# Sixteen... 

# Tuning a minibinder against a Micrococcaceae protein

The target is A3(2) glycogen metabolism cluster I from Micrococcaceae, possibly a single domain of it. All structures and binding effects here are computed predictions, with no laboratory measurement behind them.

Target sequence: MGELTYPQIGLSRQLFENGPESAAGWPAGSRRVFERILIGHGVEAFNRLTDGILDWQIQRKAGLRPRSATRAVPGAQVVCSFGLGPLRLSVPCEVVWSEQGASVGGFGYGTLPGHPARGEEAFIAQLADDGAVWFSVLAFSKPSPGIFAMTAPASRFMQARVTRKYLAAAKAIVG

Starting binder: QFDVGEKLSIADLIEMLKEVPKLLDEVIEKHKKEIEEADEEDEDEAEERLDDFIDQIAFLVLMAELILLALKEVIKQ

Co-folded model of the target and the binder:
């Protein structure tokens, strides 16, 4: 049985609620990611984004081939993978929190054994008072021990590229 | 199909390593053809094409490093 590989379970939700722009509360020694973009306006756009997030569409549209038995609910396990031709790299995760509220929707998942990194990542839709719909990606991680820790420049670059694809995926869901 | 996250034999790792230059050639040739065929594209299409190319190259670089490191570890055993 594979268990979460990091101690700060659920921290991505707390970081988001407490103001992710600040460095306060982020785990020391971990890489920090916070990106937020305007997606659209109105309740319909917010609902489409939230439903897409909870249905793995961010991962799917980013090219990660999510495999899960359920939608993104707490305890759901998903195996994503990067691939080109016959080469693949699996990234197994487990959802640790999810929300489908009137003004906030999304989920966070954390890493399972076999993942190249150890940490947590969240995908969050917000409906602001003025009707703006925002999408955020929030993550903290460090490389898993072993060979994954030895490829830091390449893996950091790849992680940044994947974050760009997540932002593009959110636009495509609403578009 | 080969997954670096799994335990792989030396023979598997060598076969994966042979795939890297083949895939690199394919990615470069695909990109060249897309540039030639895209004389009338807008800026968003050109940016997307470049992003895809960069992502494929970045993946191959990472895979090559992981494969070589995994070979080093298996040979030490």
């Amino acid at each position: 049985m594979g268990e979460l590989t990091y101690p700060q379970i659920g921290l991505s939700r707390q970081l988001f609620e407490n103001g992710p722009e600040s460095a306060a509360g982020w785990p020391a020694g971990s890489r920090r990611v916070f990106e937020r973009i305007l997606i659209g306006h109105g309740v319909e756009a917010f609902n489409r984004l939230t439903d897409g997030i909870l249905d793995w569409q961010i991962q799917r549209k980013a090219g990660l081939r999510p495999r899960s038995a359920t939608r993104a609910v707490p305890g759901a396990q998903v195996v994503c993978s990067f691939g080109l031709g016959p080469l693949r790299l699996s990234v197994p995760c487990e959802v640790v929190w999810s929300e489908q509220g009137a003004s906030v929707g999304g989920f966070g998942y954390g890493t399972l054994p076999g993942h190249p990194a150890r940490g947590e990542e969240a995908f969050i839709a917000q409906l602001a008072d003025d009707g703006a719909v925002w999408f955020s990606v929030l993550a903290f991680s460090k490389p898993s021990p072993g060979i994954f820790a030895m490829t830091a420049p390449a893996s950091r670059f790849m992680q940044a590229r994947v974050t760009r694809k997540y932002l593009a995926a959110a636009k495509a869901i609403v578009g | 199909q080969f997954d670096v996250g799994e335990k792989l034999s030396i023979a598997d790792l060598i076969e994966m390593l042979k795939e890297v230059p083949k895939l690199l050639d394919e990615v470069i040739e695909k990109h060249k053809k897309e540039i030639e065929e895209a004389d009338e594209e807008d800026e968003d299409e050109a940016e997307e094409r470049l992003d895809d190319f960069i992502d494929q190259i970045a993946f191959l670089v990472l895979m090559a490093e992981l494969i070589l490191l995994a070979l080093k570890e298996v040979i030490k055993q």

The binder's N-terminal loop hydrogen-bonds along the target's P86 to S90. Its first helix rests on the target's L84, P86 and L87. Its second helix lies across a hydrophobic patch that includes the target's F82, I147 and F157, and its aspartates pair with the target's R161, R164 and K165. Each mutant modifies the running best, initially this design. Swaps always name binder residues.

## 1. D3S and L66M

D3 hydrogen-bonds to target S90, and L66 packs against target L89, I147, F148 and T151. This mutant's predicted affinity sinks below the running best. S3 only grazes the target, and M66 keeps just I147 and F148. Looser packing or the loop's shifted hydrogen bonds could be responsible.

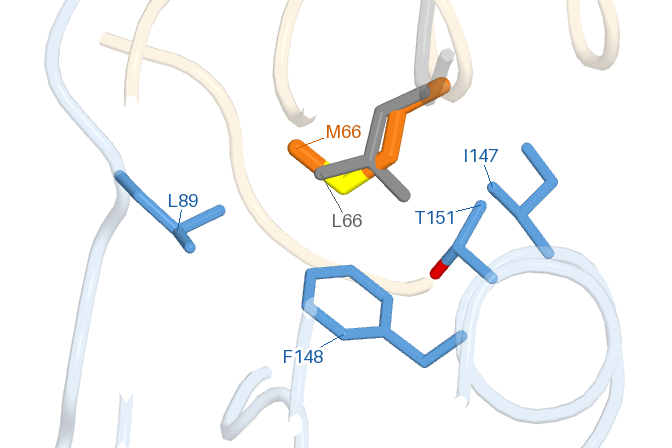
L66M beside target L89, I147, F148 and T151, with the old side chain gray, the new one orange and target residues blue. In every panel, a dashed line is a polar contact in that particular model; the text counts only contacts that most of the models share.

## 2. M16K and E65D

M16 rests on target L87, while E65 brushes target T151 and A154. Together the swaps decrease the binder's computed affinity. K16 still reaches L87 and D65 meets T151, but a charge beside leucine may be costly.

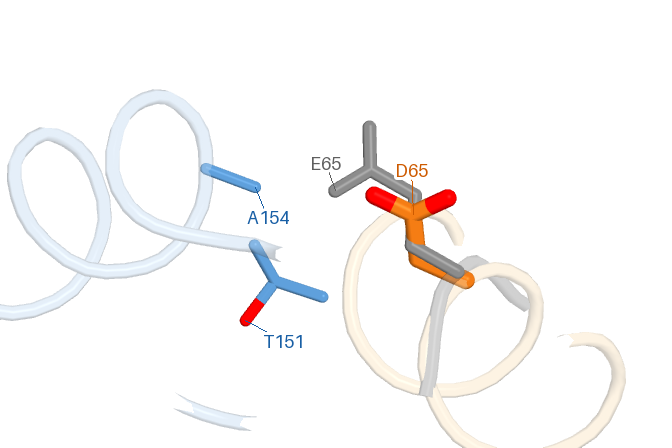
E65D with target T151 and A154.

## 3. G5W and F59Y

G5 skims target L89, and F59 sits against target F82, G83, L84 and L87. For predicted binding, the pair is strongly detrimental. W5 packs on L89 and I147, and Y59 adds hydrogen bonds to the target backbone, yet binder F2 loses its own. The added bulk may displace the loop.

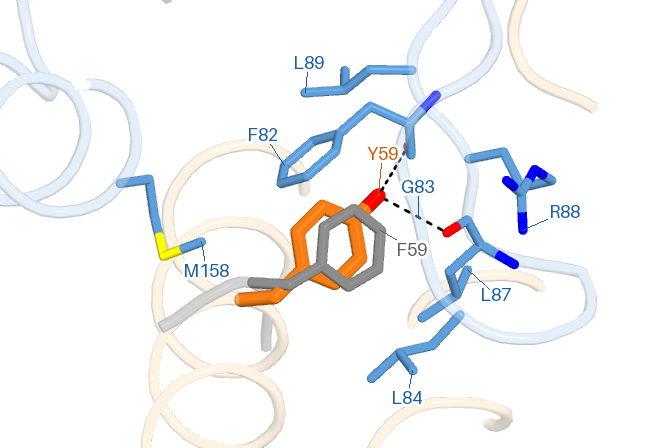
F59Y among target F82, G83, L84, L87, R88, L89 and M158.

## 4. M16F and V20I

M16 packs on target L87, which V20 only grazes. These swaps render the modelled binder less sticky. Both positions keep their contacts, but the loop loses hydrogen bonds to target R88 and S90, perhaps an indirect effect of larger side chains in the first helix.

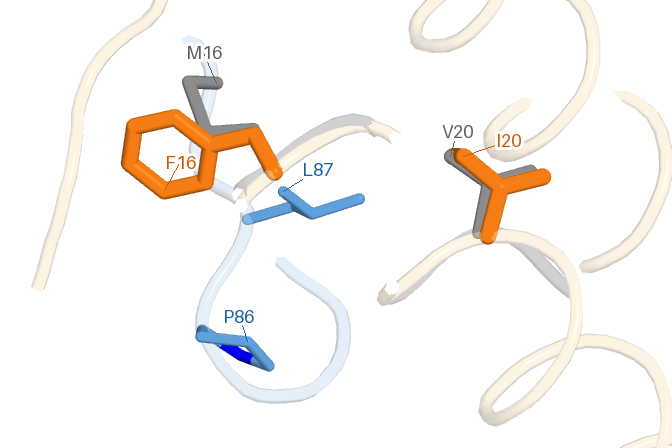
M16F and V20I near target P86 and L87.

## 5. I54E and E73F

I54 lies against target F157 and R161, while E73 has no lasting target contact. Predicted affinity falls below the running best. E54 trades its packing for a salt bridge to R161, and F73 stays clear of the target. A new ion pair evidently does not guarantee a gain.

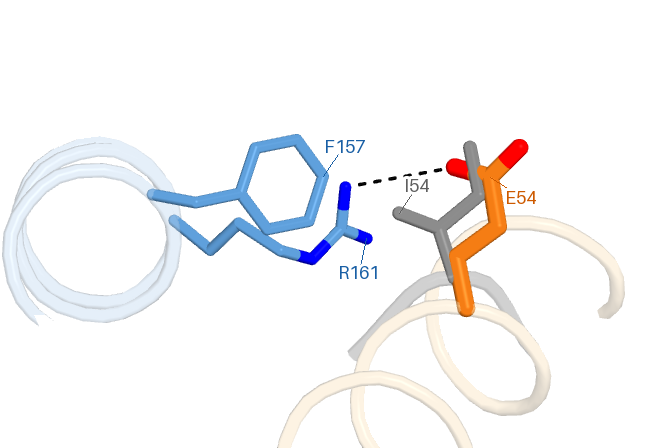
I54E with target F157 and R161.

## 6. I54K and D55L

I54 packs on target F157 and R161, and D55 forms salt bridges to target R161 and K165. The changes leave computed affinity about the same. K54 puts a like charge near R161, while L55 packs on F82, M158 and R161. That hydrophobic contact may offset the losses, as may a new bridge from binder E47 to target R164.

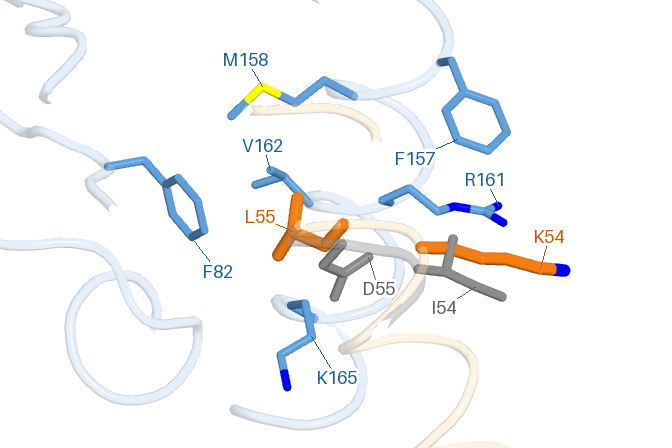
D55L and I54K among target F82, F157, M158, R161, V162 and K165.

## 7. D3E and L62Y

D3 hydrogen-bonds to target S90, and L62 nestles against target T151, A154, S155 and M158. As far as predicted binding goes, the pair is detrimental. E3 leaves S90 for R88, while Y62 keeps the old contacts and adds L89. Tyrosine may fit poorly here, though neither swap is isolated.

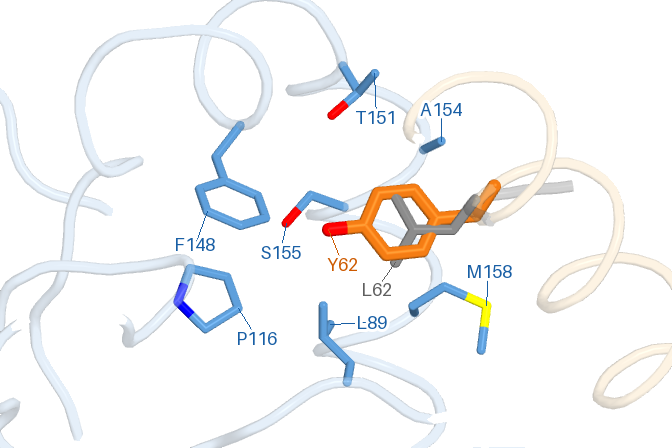
L62Y with target L89, P116, F148, T151, A154, S155 and M158.

## 8. F2L and M16F

F2 makes backbone hydrogen bonds to target P86 and R88, and M16 touches target L87. The modelled binder becomes much less sticky. L2 keeps those bonds, and both new residues pack on L87. The larger drop than in mutant 4, which shares M16F, hints that F2 matters, but the contacts do not explain why.

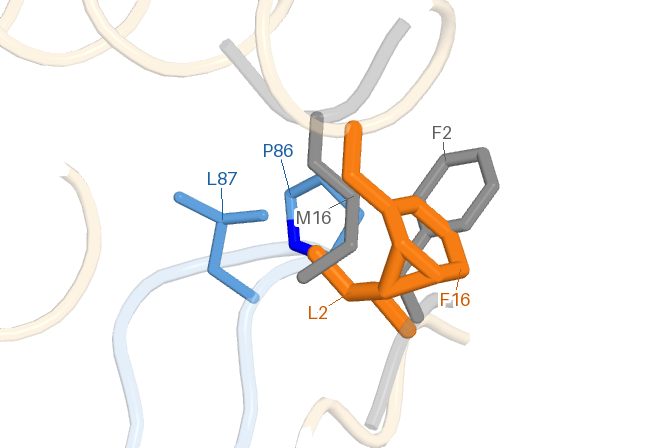
F2L and M16F beside target P86 and L87.

## 9. D51V and Q56N

D51 forms salt bridges to target R161 and R164, and Q56 leans on target L84. This mutant's affinity is predicted to drop below the running best. N56 retains L84, but V51 hardly reaches R161. Losing the acid that pairs with both arginines is the likelier cause.

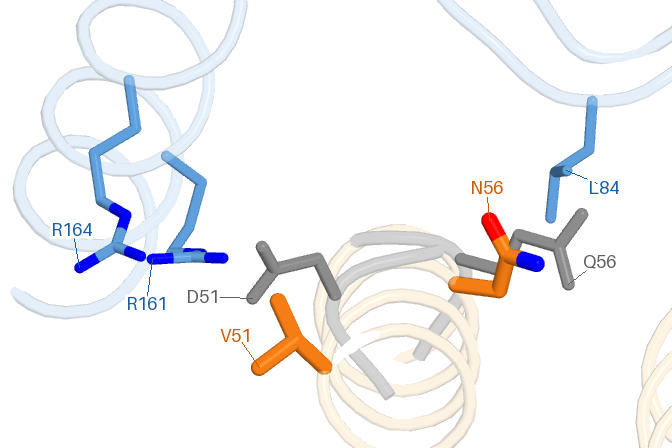
D51V and Q56N with target L84, R161 and R164.

## 10. V4I and G5N

V4 makes a backbone hydrogen bond to target R88, and G5 grazes target L89. The swaps increase computed affinity, and both carry forward into a new running best. I4 keeps its bond and packs on L89, while N5 hydrogen-bonds to the backbone of target S90 and G114. Together they probably fasten the loop more securely.

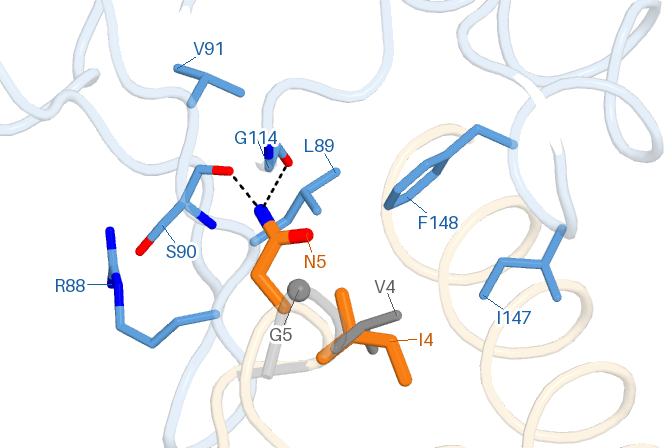
G5N and V4I among target R88, L89, S90, V91, G114, I147 and F148.

## 11. N5K and L69V

N5 hydrogen-bonds to target S90 and G114, and L69 covers target I147 and M150. The pair is detrimental to predicted binding. V69 keeps both partners, whereas K5 has no lasting contact, suggesting that asparagine's short amide suits this spot.

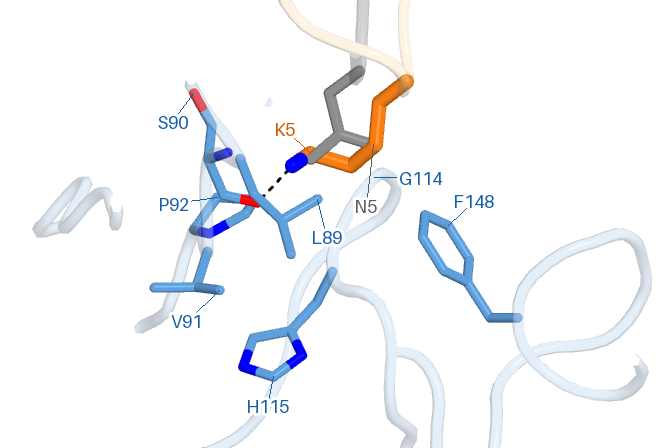
N5K near target L89, S90, V91, P92, G114, H115 and F148.

## 12. D3F and A70K

D3 touches target R88 and hydrogen-bonds to S90, while A70 brushes target I147. The modelled binder grows stickier, so both swaps join the running best. F3 packs on R88 and S90 without the hydrogen bonds, and binder N5 gains packing on L89 and S90. K70 still only brushes I147, so a snugger loop is the likelier explanation.

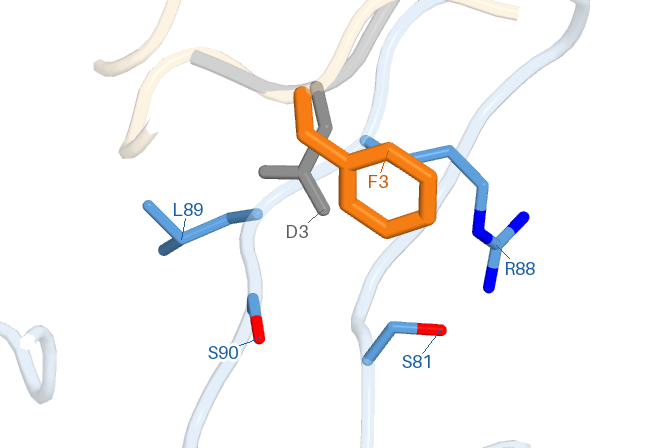
D3F with target S81, R88, L89 and S90.

## 13. Q1D and Q56E

Q1 rests on target R88, and Q56 on target L84. Predicted affinity stays about level with the running best, which stands. Both contacts survive, and D1 adds a salt bridge to target R65. An ion pair at a chain end may be worth little because water competes for it.

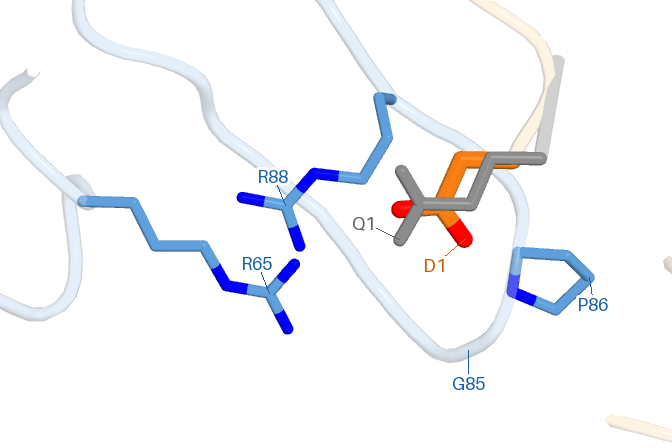
Q1D with target R65, G85, P86 and R88.

## 14. F3W and M63Y

F3 packs on target R88 and S90, and M63 on target L87. The changes hardly alter computed affinity and are not kept. W3 also reaches S81 and L89, and Y63 hydrogen-bonds to the R88 backbone. The extra contacts do not explain the flat result.

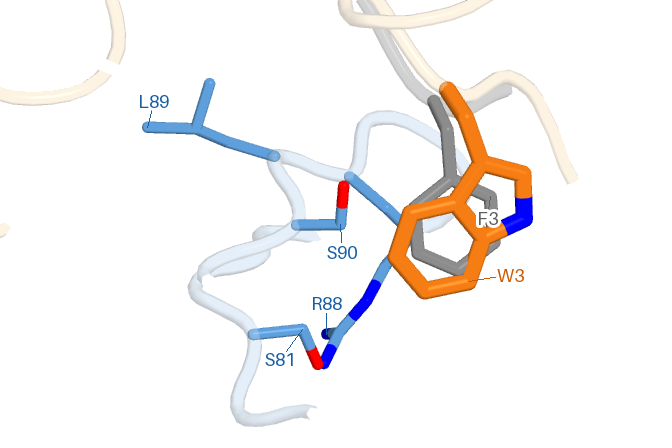
F3W against target S81, R88, L89 and S90.

## 15. S9T and L50R

Neither S9, in the loop, nor L50, in the second helix, stays in touch with the target. For predicted binding the pair is neutral, and it is dropped. T9 and R50 also remain off the interface, which probably explains the tolerance.

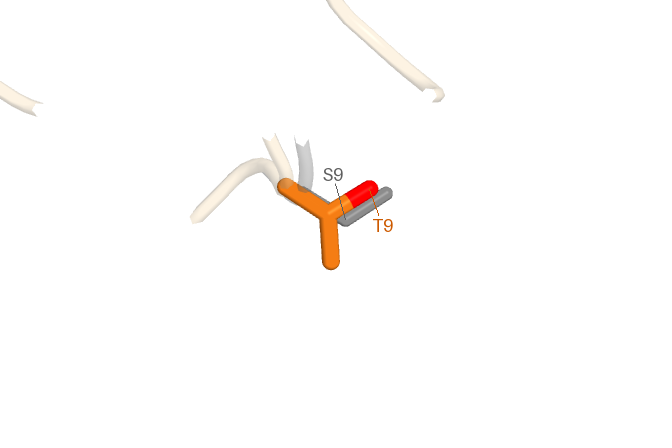
S9T, with no target residue close enough to draw.

## 16. F3T and D55Q

F3 packs on target R88 and S90, while D55 pairs with target R161 and K165. The modelled binder is about as sticky as before, so the running best stands. T3 retains S90, and Q55 packs on M158 and K165. Binder D52 regains a salt bridge to K165, possibly covering for D55.

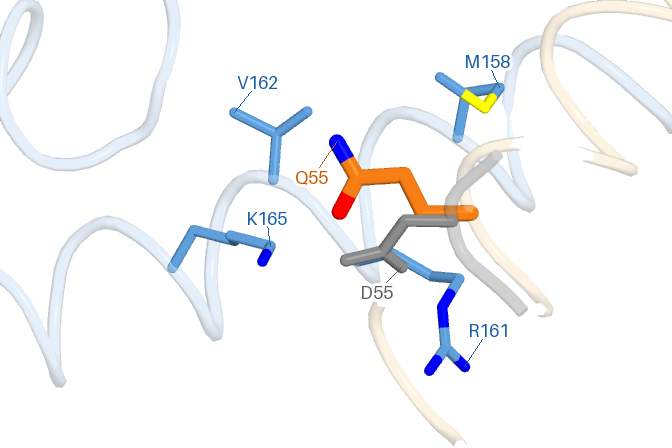
D55Q with target M158, R161, V162 and K165.

## What this target wants

The overall best is mutant 12, which carries D3F, V4I, G5N and A70K. It is predicted to bind better than the start, through a confidently modelled interface.

Final binder: QFFINEKLSIADLIEMLKEVPKLLDEVIEKHKKEIEEADEEDEDEAEERLDDFIDQIAFLVLMAELILLKLKEVIKQ

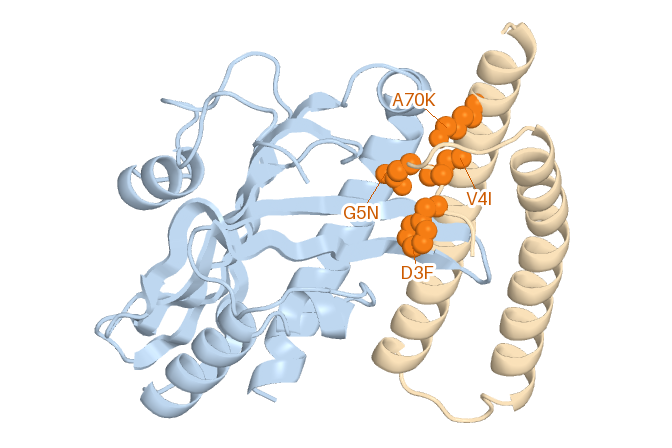
The final complex, with the target pale blue, the binder pale orange and the side chains changed from the start as orange spheres.

Because swaps came in pairs, single-position lessons are inferences. The predictions favor a loop hydrogen-bonded along the target's P86 to S90, with phenylalanine at binder position 2, isoleucine at 4 against target L89, and asparagine at 5 reaching target S90 and G114. Position 3 is looser: phenylalanine, tryptophan and threonine all appear in comparable designs.

On the helices, they favor keeping the binder's hydrophobic M16, F59, L62, L66 and L69, and the acidic D51 facing target R161 and R164. Position 55 seems able to do without its charge.

They argue against lysine or phenylalanine at binder position 16, tryptophan or lysine at 5, and tyrosine at 59 or 62. Extra contacts or salt bridges alone are no assurance of better predicted binding.